Side-chain recognition of a HigA antidote protein by a minibinder

The target was a HigA-family addiction module antidote protein from an unclassified Hyphomicrobium.

Target sequence: MAMYKSLDGSDAAPLHPGEILRVDILPNLAMTPAELASHLGVPRAALDGLLSERSGITPNLAQRLGLVLGHGAHHWLALQMHYDLWKATEIQPDDIRPISWSRRSRTAHTGHTSAPAQ

Starting binder sequence: SRFESLLERVLERTLDPALLLSLAQIIFRVHASRGENREEEEELLDRIFDFLEERYEEKAKKKYSKEEVEEGLRRIRRARRKAREEIRRSR

This is the structural model for those sequences.
């Protein structure tokens, strides 16, 4: 199963964590970005970068979000990881292949297998 | 309904259960009442996961084999049971 579950050639970006904060969390808490930044103990500009999707969630920010919002530092990091993995797949060189793990059993009397081509 | 719209938009982008579950957990924590009423928390959990399971199944059936759909649903249902246990344990 592909970790990302994206379709070939038609994939939209997964949800950026900043979108969740902007469209769901802040409105449901009836909280301004300035108030959230104060609770998180971060500069307003740092939060604005996340809300505008210019920046992502660092582990430190995920911990602050988990403390302030009551759970889920690892969930915030998981959302960011999925976004980052999706972004990375757009720039994958076409010459990267899996290595061939081959541990020969040395039974000197059988035909041996050569290492598979990469 | 706001979280339902968010879940629907994400389901248009991905059917990866790990991502959907992380989102569901965040939504649950933000929307849950502060520990005063377990019944309300369980109702919220059920509302989120009923929506997620129904919409996941609808979309996944169009793209995946029956076996793959059932595997995704099993992951989602296991996470739901775990989340319910956590609500009940936090007494």
């Amino acid at each position: 199963m592909a970790m990302y579950k994206s379709l070939d050639g038609s994939d939209a970006a997964p949800l950026h964590p900043g979108e969740i904060l902007r469209v769901d969390i802040l409105p449901n808490l009836a909280m301004t970005p300035a108030e959230l930044a104060s609770h998180l103990g971060v500069p307003r500009a740092a939060l604005d970068g996340l809300l505008s999707e210019r920046s992502g969630i660092t582990p430190n920010l995920a911990q602050r979000l988990g403390l302030v919002l009551g759970h889920g530092a690892h969930h915030w990091l998981a959302l960011q990881m999925h976004y980052d993995l999706w972004k990375a797949t757009e720039i994958q060189p076409d010459d990267i292949r899996p290595i061939s793990w081959s541990r020969r059993s040395r039974t000197a009397h059988t035909g041996h297998t050569s290492a598979p081509a990469q | 309904s706001r979280f339902e719209s968010l879940l629907e938009r994400v389901l248009e982008r991905t059917l990866d259960p790990a991502l959907l579950l992380s989102l569901a957990q965040i939504i649950f924590r933000v929307h849950a009442s502060r520990g005063e009423n377990r019944e309300e928390e369980e109702e919220l959990l059920d509302r989120i996961f009923d929506f997620l399971e129904e919409r996941y199944e609808e979309k996944a059936k169009k793209k995946y084999s029956k076996e793959e759909v059932e595997e995704g649903l099993r992951r989602i249902r296991r996470a739901r049971r775990k989340a319910r246990e956590e609500i009940r344990r936090s007494r």

All structures and effects on binding were predicted from modelled interfaces rather than measured.

Round 1. Together, p.Ala18Pro and p.Lys63Glu left predicted binding unchanged. The binder's Ala18 had only grazed target His82, and proline made no lasting contact. Glu63 lay against target Leu7 as lysine had, suggesting that this contact did not depend on charge. The starting design remained the parent sequence.

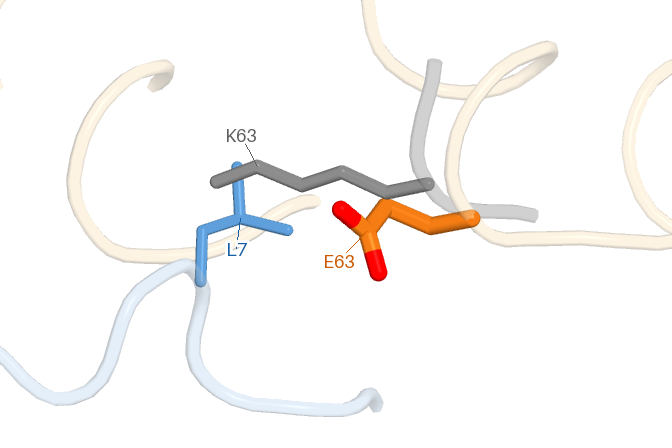
The edit p.Lys63Glu beside target Leu7, with the old side chain gray, the new one orange and target residues blue. These views use one predicted model apiece and draw its polar contacts as dashes; the discussion ignores those that don't recur across predictions.

Round 2. With p.Arg9Tyr, predicted affinity was lower. Arg9, in the binder's first helix, had formed a salt bridge with target Glu19, which an uncharged tyrosine cannot do. That loss was a plausible cause, although the variant could not be placed reliably on the target. The edit was dropped.

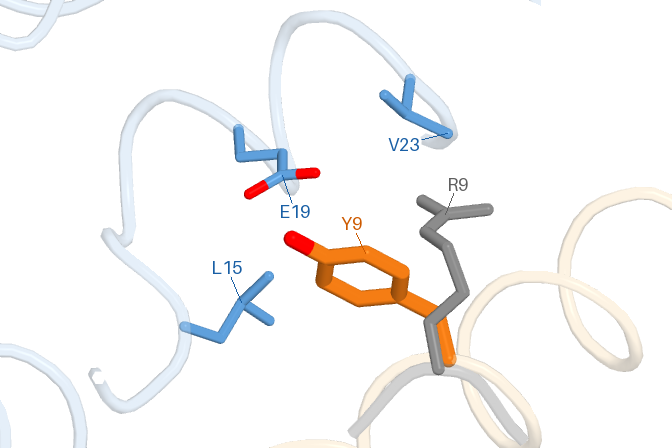
The edit p.Arg9Tyr with target Leu15, Glu19 and Val23.

Round 3. The edit p.Ala18Gln was predicted to be neutral. At this position in the binder's second helix, a faint contact with target His82 gave way to an equally faint one with target Met81. The site appeared peripheral, and alanine stayed.

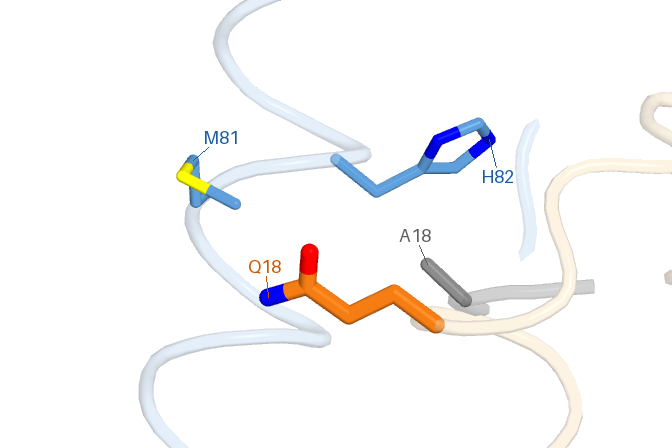
The edit p.Ala18Gln with target Met81 and His82.

Round 4. Predicted binding was unchanged by p.Tyr64Arg. The binder's loop residue Tyr64 had merely brushed target Lys5, and arginine found no steady partner, so little seemed to be at stake. The parent sequence was retained.

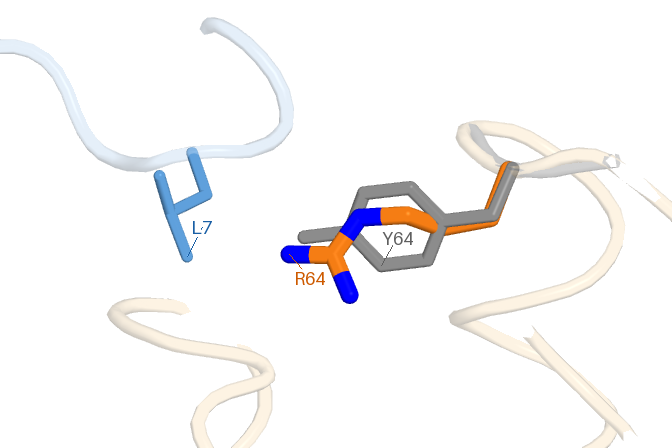
The edit p.Tyr64Arg near target Leu7, with the old binder laid onto the new pose.

Round 5. A binder carrying p.Arg9Tyr and p.Ser22Glu was predicted to bind far worse, and was discarded. The binder's Ser22 had hydrogen-bonded to target His75 while fitting against that residue and Leu79. No dependable pose emerged, but the decline exceeded that of p.Arg9Tyr alone, suggesting that a long, charged glutamate suited this site poorly.

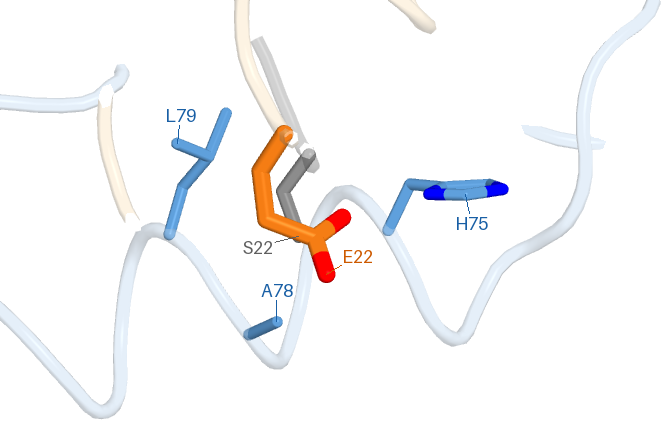
The edit p.Ser22Glu with target His75, Ala78 and Leu79.

Round 6. The edit p.Ser33Met was predicted to be beneficial. Serine, in the binder's second helix, had made no stable contact, whereas methionine reached lightly to target Leu29, Val68 and Leu69. Its flexible, nonpolar chain probably began to cover this hydrophobic patch. The variant became the parent sequence.

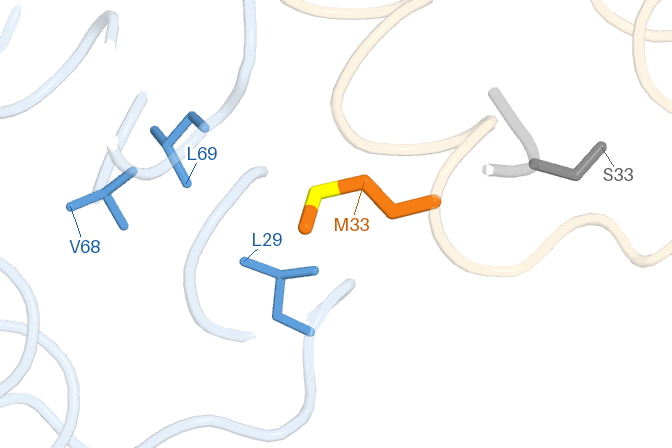
The edit p.Ser33Met with target Leu29, Val68 and Leu69.

Round 7. Combining p.Val10Ala and p.Leu19Phe gave higher predicted affinity, and both were carried forward. The binder's Ala10 preserved valine's contact with target Leu15. Its Leu19 had rested on target His82, while Phe19 spanned target Pro14, Leu15, Leu79 and His82. The broad ring plausibly filled this largely nonpolar surface better, though neither edit was tested alone.

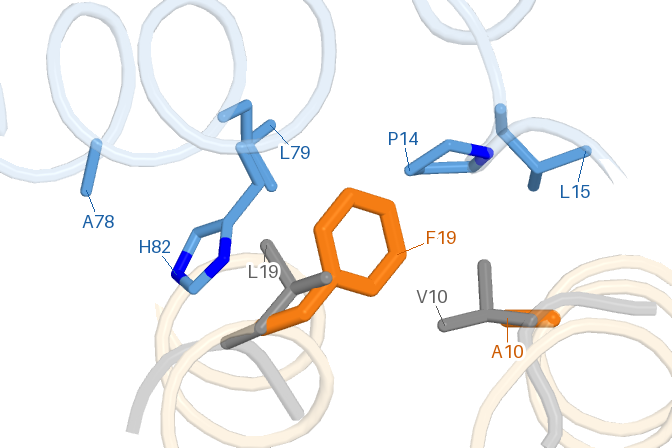
The edits p.Leu19Phe and p.Val10Ala with target Pro14, Leu15, Leu79 and His82.

Round 8. With p.Asp16Asn and p.Gln25Met, the binder was more likely to bind, by the model, and both edits entered the parent sequence. Its loop residue Asn16 kept a slight contact with target His82 and added others with target Leu7 and Asp8. Met25 leaned on target His75, as glutamine had. Removing a negative charge near target Asp8 or giving the histidine a less polar neighbour could each have helped.

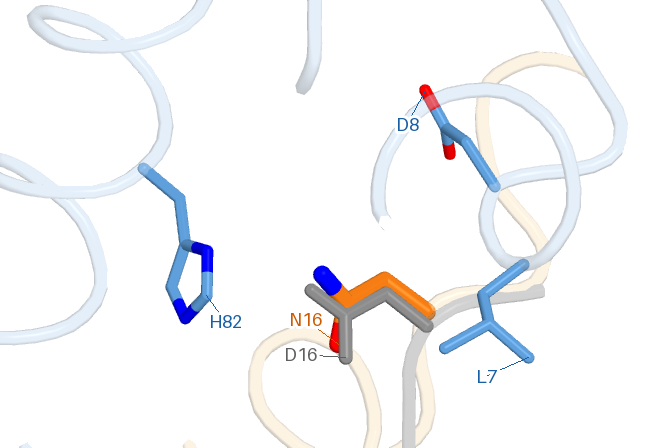
The edit p.Asp16Asn with target Leu7, Asp8 and His82.

Round 9. Predicted binding was reduced by p.Phe19Leu with p.Met25Val, and neither was kept. The binder's Val25 still met target His75, but Leu19 retained only target His82, giving up Pro14, Leu15 and Leu79. This again pointed to the value of the aromatic ring, without excluding a cost from valine.

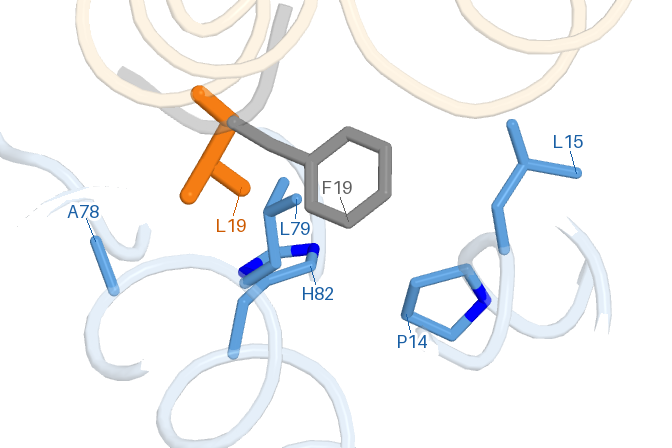
The edit p.Phe19Leu with target Pro14, Leu15, Leu79 and His82.

Round 10. The pair p.Leu6Glu and p.Tyr64Leu was predicted to be neutral and was not adopted. The binder's Glu6 lost leucine's contacts with target Leu15 and Ile20 and sat near the like charge of target Asp24, while Leu64 lost a hydrogen bond to the backbone of target Ser6. New interactions may have compensated: Glu6 hydrogen-bonded to target Asn28, and binder Arg9 formed a salt bridge with target Asp24.

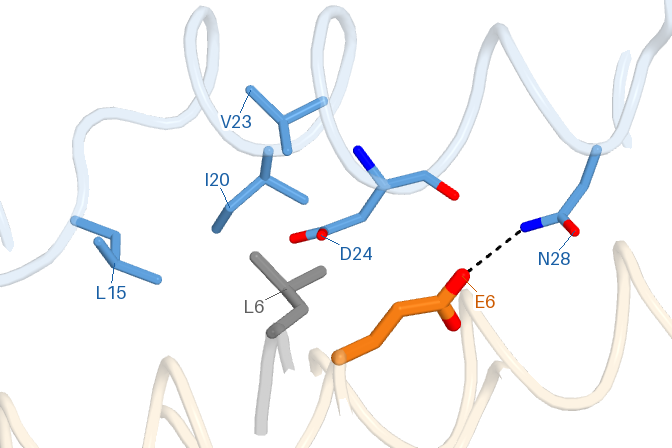
The edit p.Leu6Glu with target Leu15, Ile20, Asp24 and Asn28.

Round 11. Predicted affinity was much lower with p.Arg13Gln. Arg13, in the binder's first helix, had lain along target Ala12, Ala13 and Leu15, with a backbone hydrogen bond to target Ser10. The shorter glutamine only skimmed this loop and lacked the bond, and binder Arg2 and Ala10 also lost contacts. The helix probably sat less snugly, and arginine was retained.

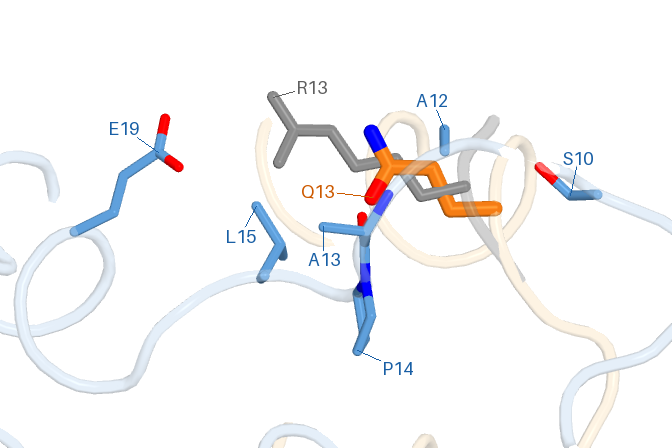
The edit p.Arg13Gln with target Ser10, Ala12, Ala13 and Leu15.

Round 12. Introducing p.Arg13Tyr with p.Asn16Ser was predicted to be strongly deleterious. The binder's Tyr13 left target Leu15 but engaged target Tyr4, Ala12, Ala13 and Pro14 and hydrogen-bonded to target His82. Its Ser16 kept only a glancing contact with target Leu7. Binder Arg2, Leu6 and Ala10 each lost a contact, so the ring's gains may have come at the expense of the rest of the helix. Both edits were dropped.

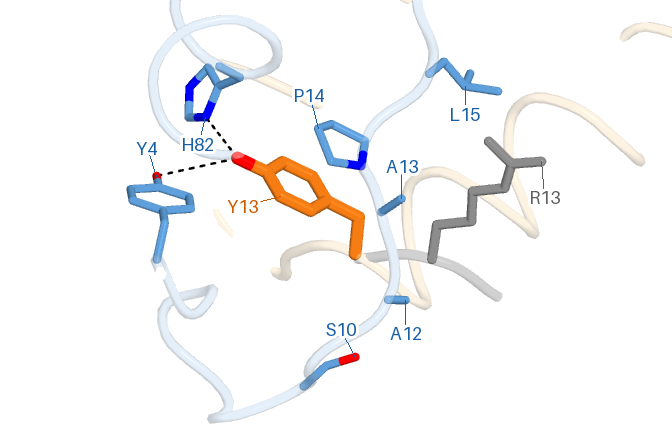
The edit p.Arg13Tyr with target Tyr4, Ala12, Ala13, Pro14 and His82.

Round 13. The edit p.Arg34Ile left predicted binding unchanged and was set aside. In the binder's second helix, isoleucine met target Asn28 more closely than arginine had. However, binder His31 lost its hydrogen bond to the same residue and other contacts lapsed, so gains and losses may have cancelled.

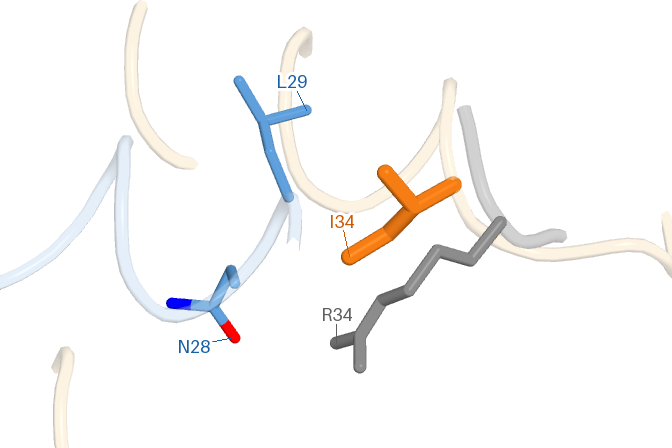
The edit p.Arg34Ile with target Asn28 and Leu29.

Round 14. With p.His31Ala, the binder was predicted to bind far better, and this variant became the parent sequence. Its His31 had hydrogen-bonded to target Asp24 and Asn28, whereas alanine made no persistent contact. Instead, binder Arg2 and Phe3 settled against target Asn28, and binder Arg9 gained a salt bridge with target Asp24. Despite its hydrogen bonds, the histidine had perhaps obstructed a better placement of the first helix.

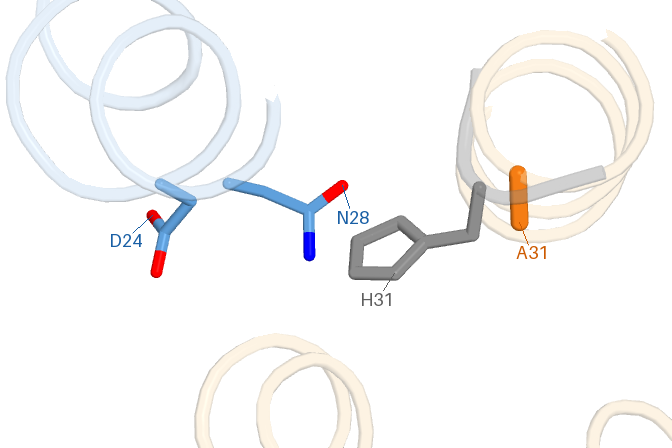
The edit p.His31Ala with target Asp24 and Asn28.

Round 15. Together, p.Leu6Phe and p.Ser22Val greatly reduced predicted binding and were discarded. The binder's Leu6 had fitted against target Ile20 and Asp24, and its Ser22 had hydrogen-bonded to target His75. Both replacements added bulk, and valine lacks a hydroxyl, but the pose was too uncertain to interpret and either edit could have been responsible.

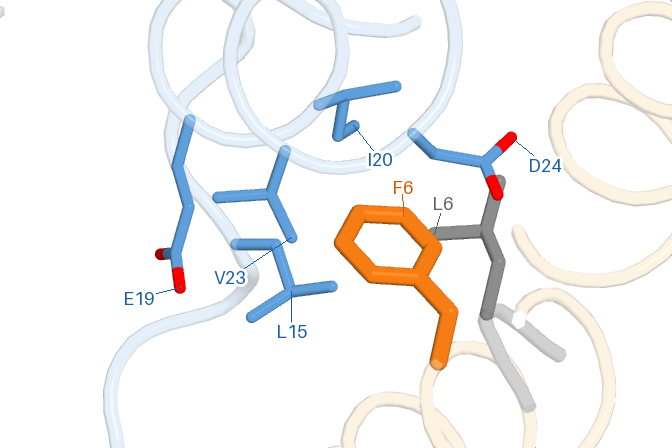
The edit p.Leu6Phe with target Leu15, Ile20 and Asp24.

Round 16. On its own, p.Ser22Thr made the binder much less likely to bind, by the model. Threonine touched target His75 and Leu79 but lost the hydrogen bond to the histidine, and binder Leu23, Arg29 and Met33 lost contacts along the same helix. One extra methyl group apparently exceeded the available room, consistent with the glutamate and valine variants. Serine stayed.

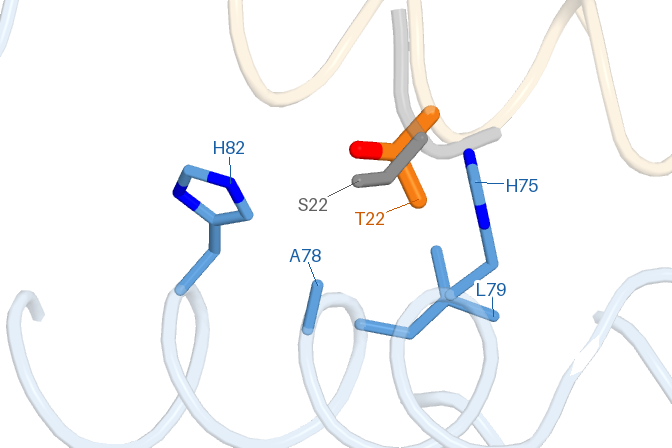
The edit p.Ser22Thr with target His75, Ala78, Leu79 and His82.

Round 17. Predicted binding was unchanged by p.Arg13Thr with p.Arg29Tyr, so the parent sequence stood. The binder's Thr13 exchanged arginine's contacts with target Ala12, Ala13 and Leu15 for a backbone hydrogen bond to target Ser10. Tyr29 lay on target His71 and Gly72, where arginine had covered Gly70 and His71. Arg13 was thus replaceable here, perhaps because a hydrogen bond to the target loop survived or because Tyr29 offset the loss.

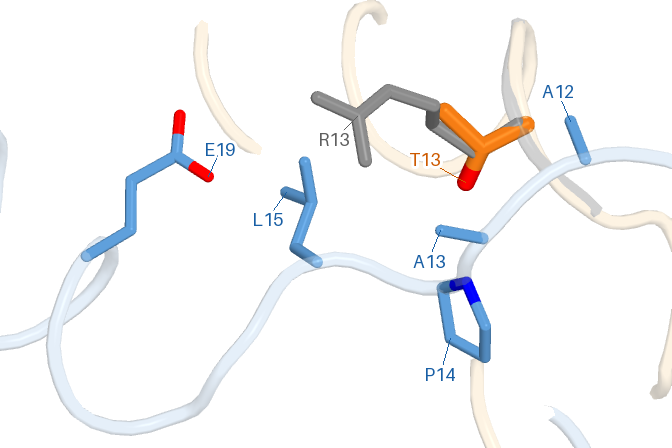
The edit p.Arg13Thr with target Ala12, Ala13 and Leu15.

Round 18. The combination of p.Asn16Leu and p.Tyr64His was predicted to be neutral and was not kept. The binder's Leu16 still grazed target His82 but no longer Asp11, and His64 gave up tyrosine's faint contact with target Ser10. Both loop positions seemed marginal to the interface.

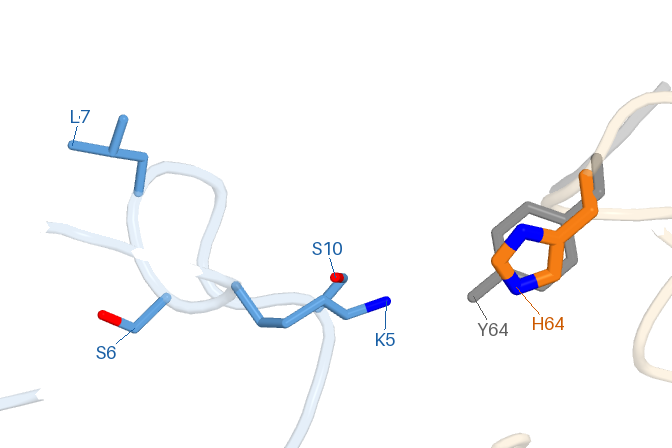
The edit p.Tyr64His with target Lys5, Ser6, Leu7 and Ser10.

The best design came from round 14 and carried p.Val10Ala, p.Asp16Asn, p.Leu19Phe, p.Gln25Met, p.His31Ala and p.Ser33Met. Its interface was modelled with confidence, and it was predicted to bind far better than the starting design.

Final binder sequence: SRFESLLERALERTLNPAFLLSLAMIIFRVAAMRGENREEEEELLDRIFDFLEERYEEKAKKKYSKEEVEEGLRRIRRARRKAREEIRRSR

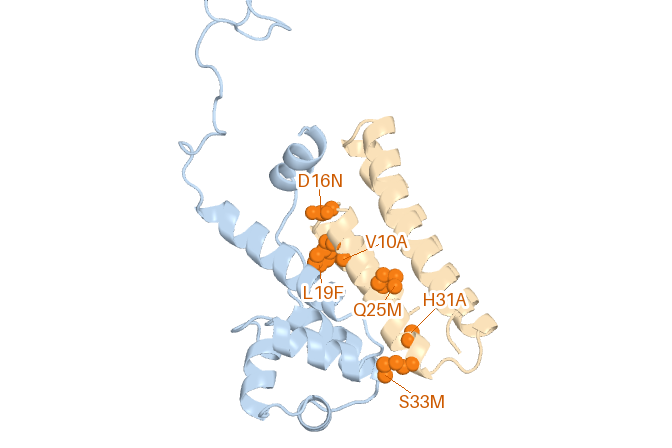
The final complex, with the target pale blue, the binder pale orange and side chains that differ from the start as orange spheres.

The predictions favored a mostly nonpolar second helix on the binder: an aromatic ring at position 19 against target Pro14, Leu15, Leu79 and His82, and methionine at 33 near target Leu69. Between these, binder Leu23, Ile26 and Val30, which were never varied, covered target Ile20, Ile25, Leu29, Trp76 and Leu79. Binder position 22 called for a small serine bonded to target His75, and position 31 for alanine, which seemed to make room near target Asp24 and Asn28.

In the binder's first helix, the predictions favored a positive Arg9 facing target Glu19 and Asp24, and a residue at 13, such as arginine, that held the target loop from Ser10 to Leu15. Binder positions 18 and 64 appeared tolerant. The changes to avoid were enlarging Ser22, restoring His31, and placing tyrosine at 9 or glutamine at 13, with Tyr13 and Phe6 suspect on the evidence of paired edits only.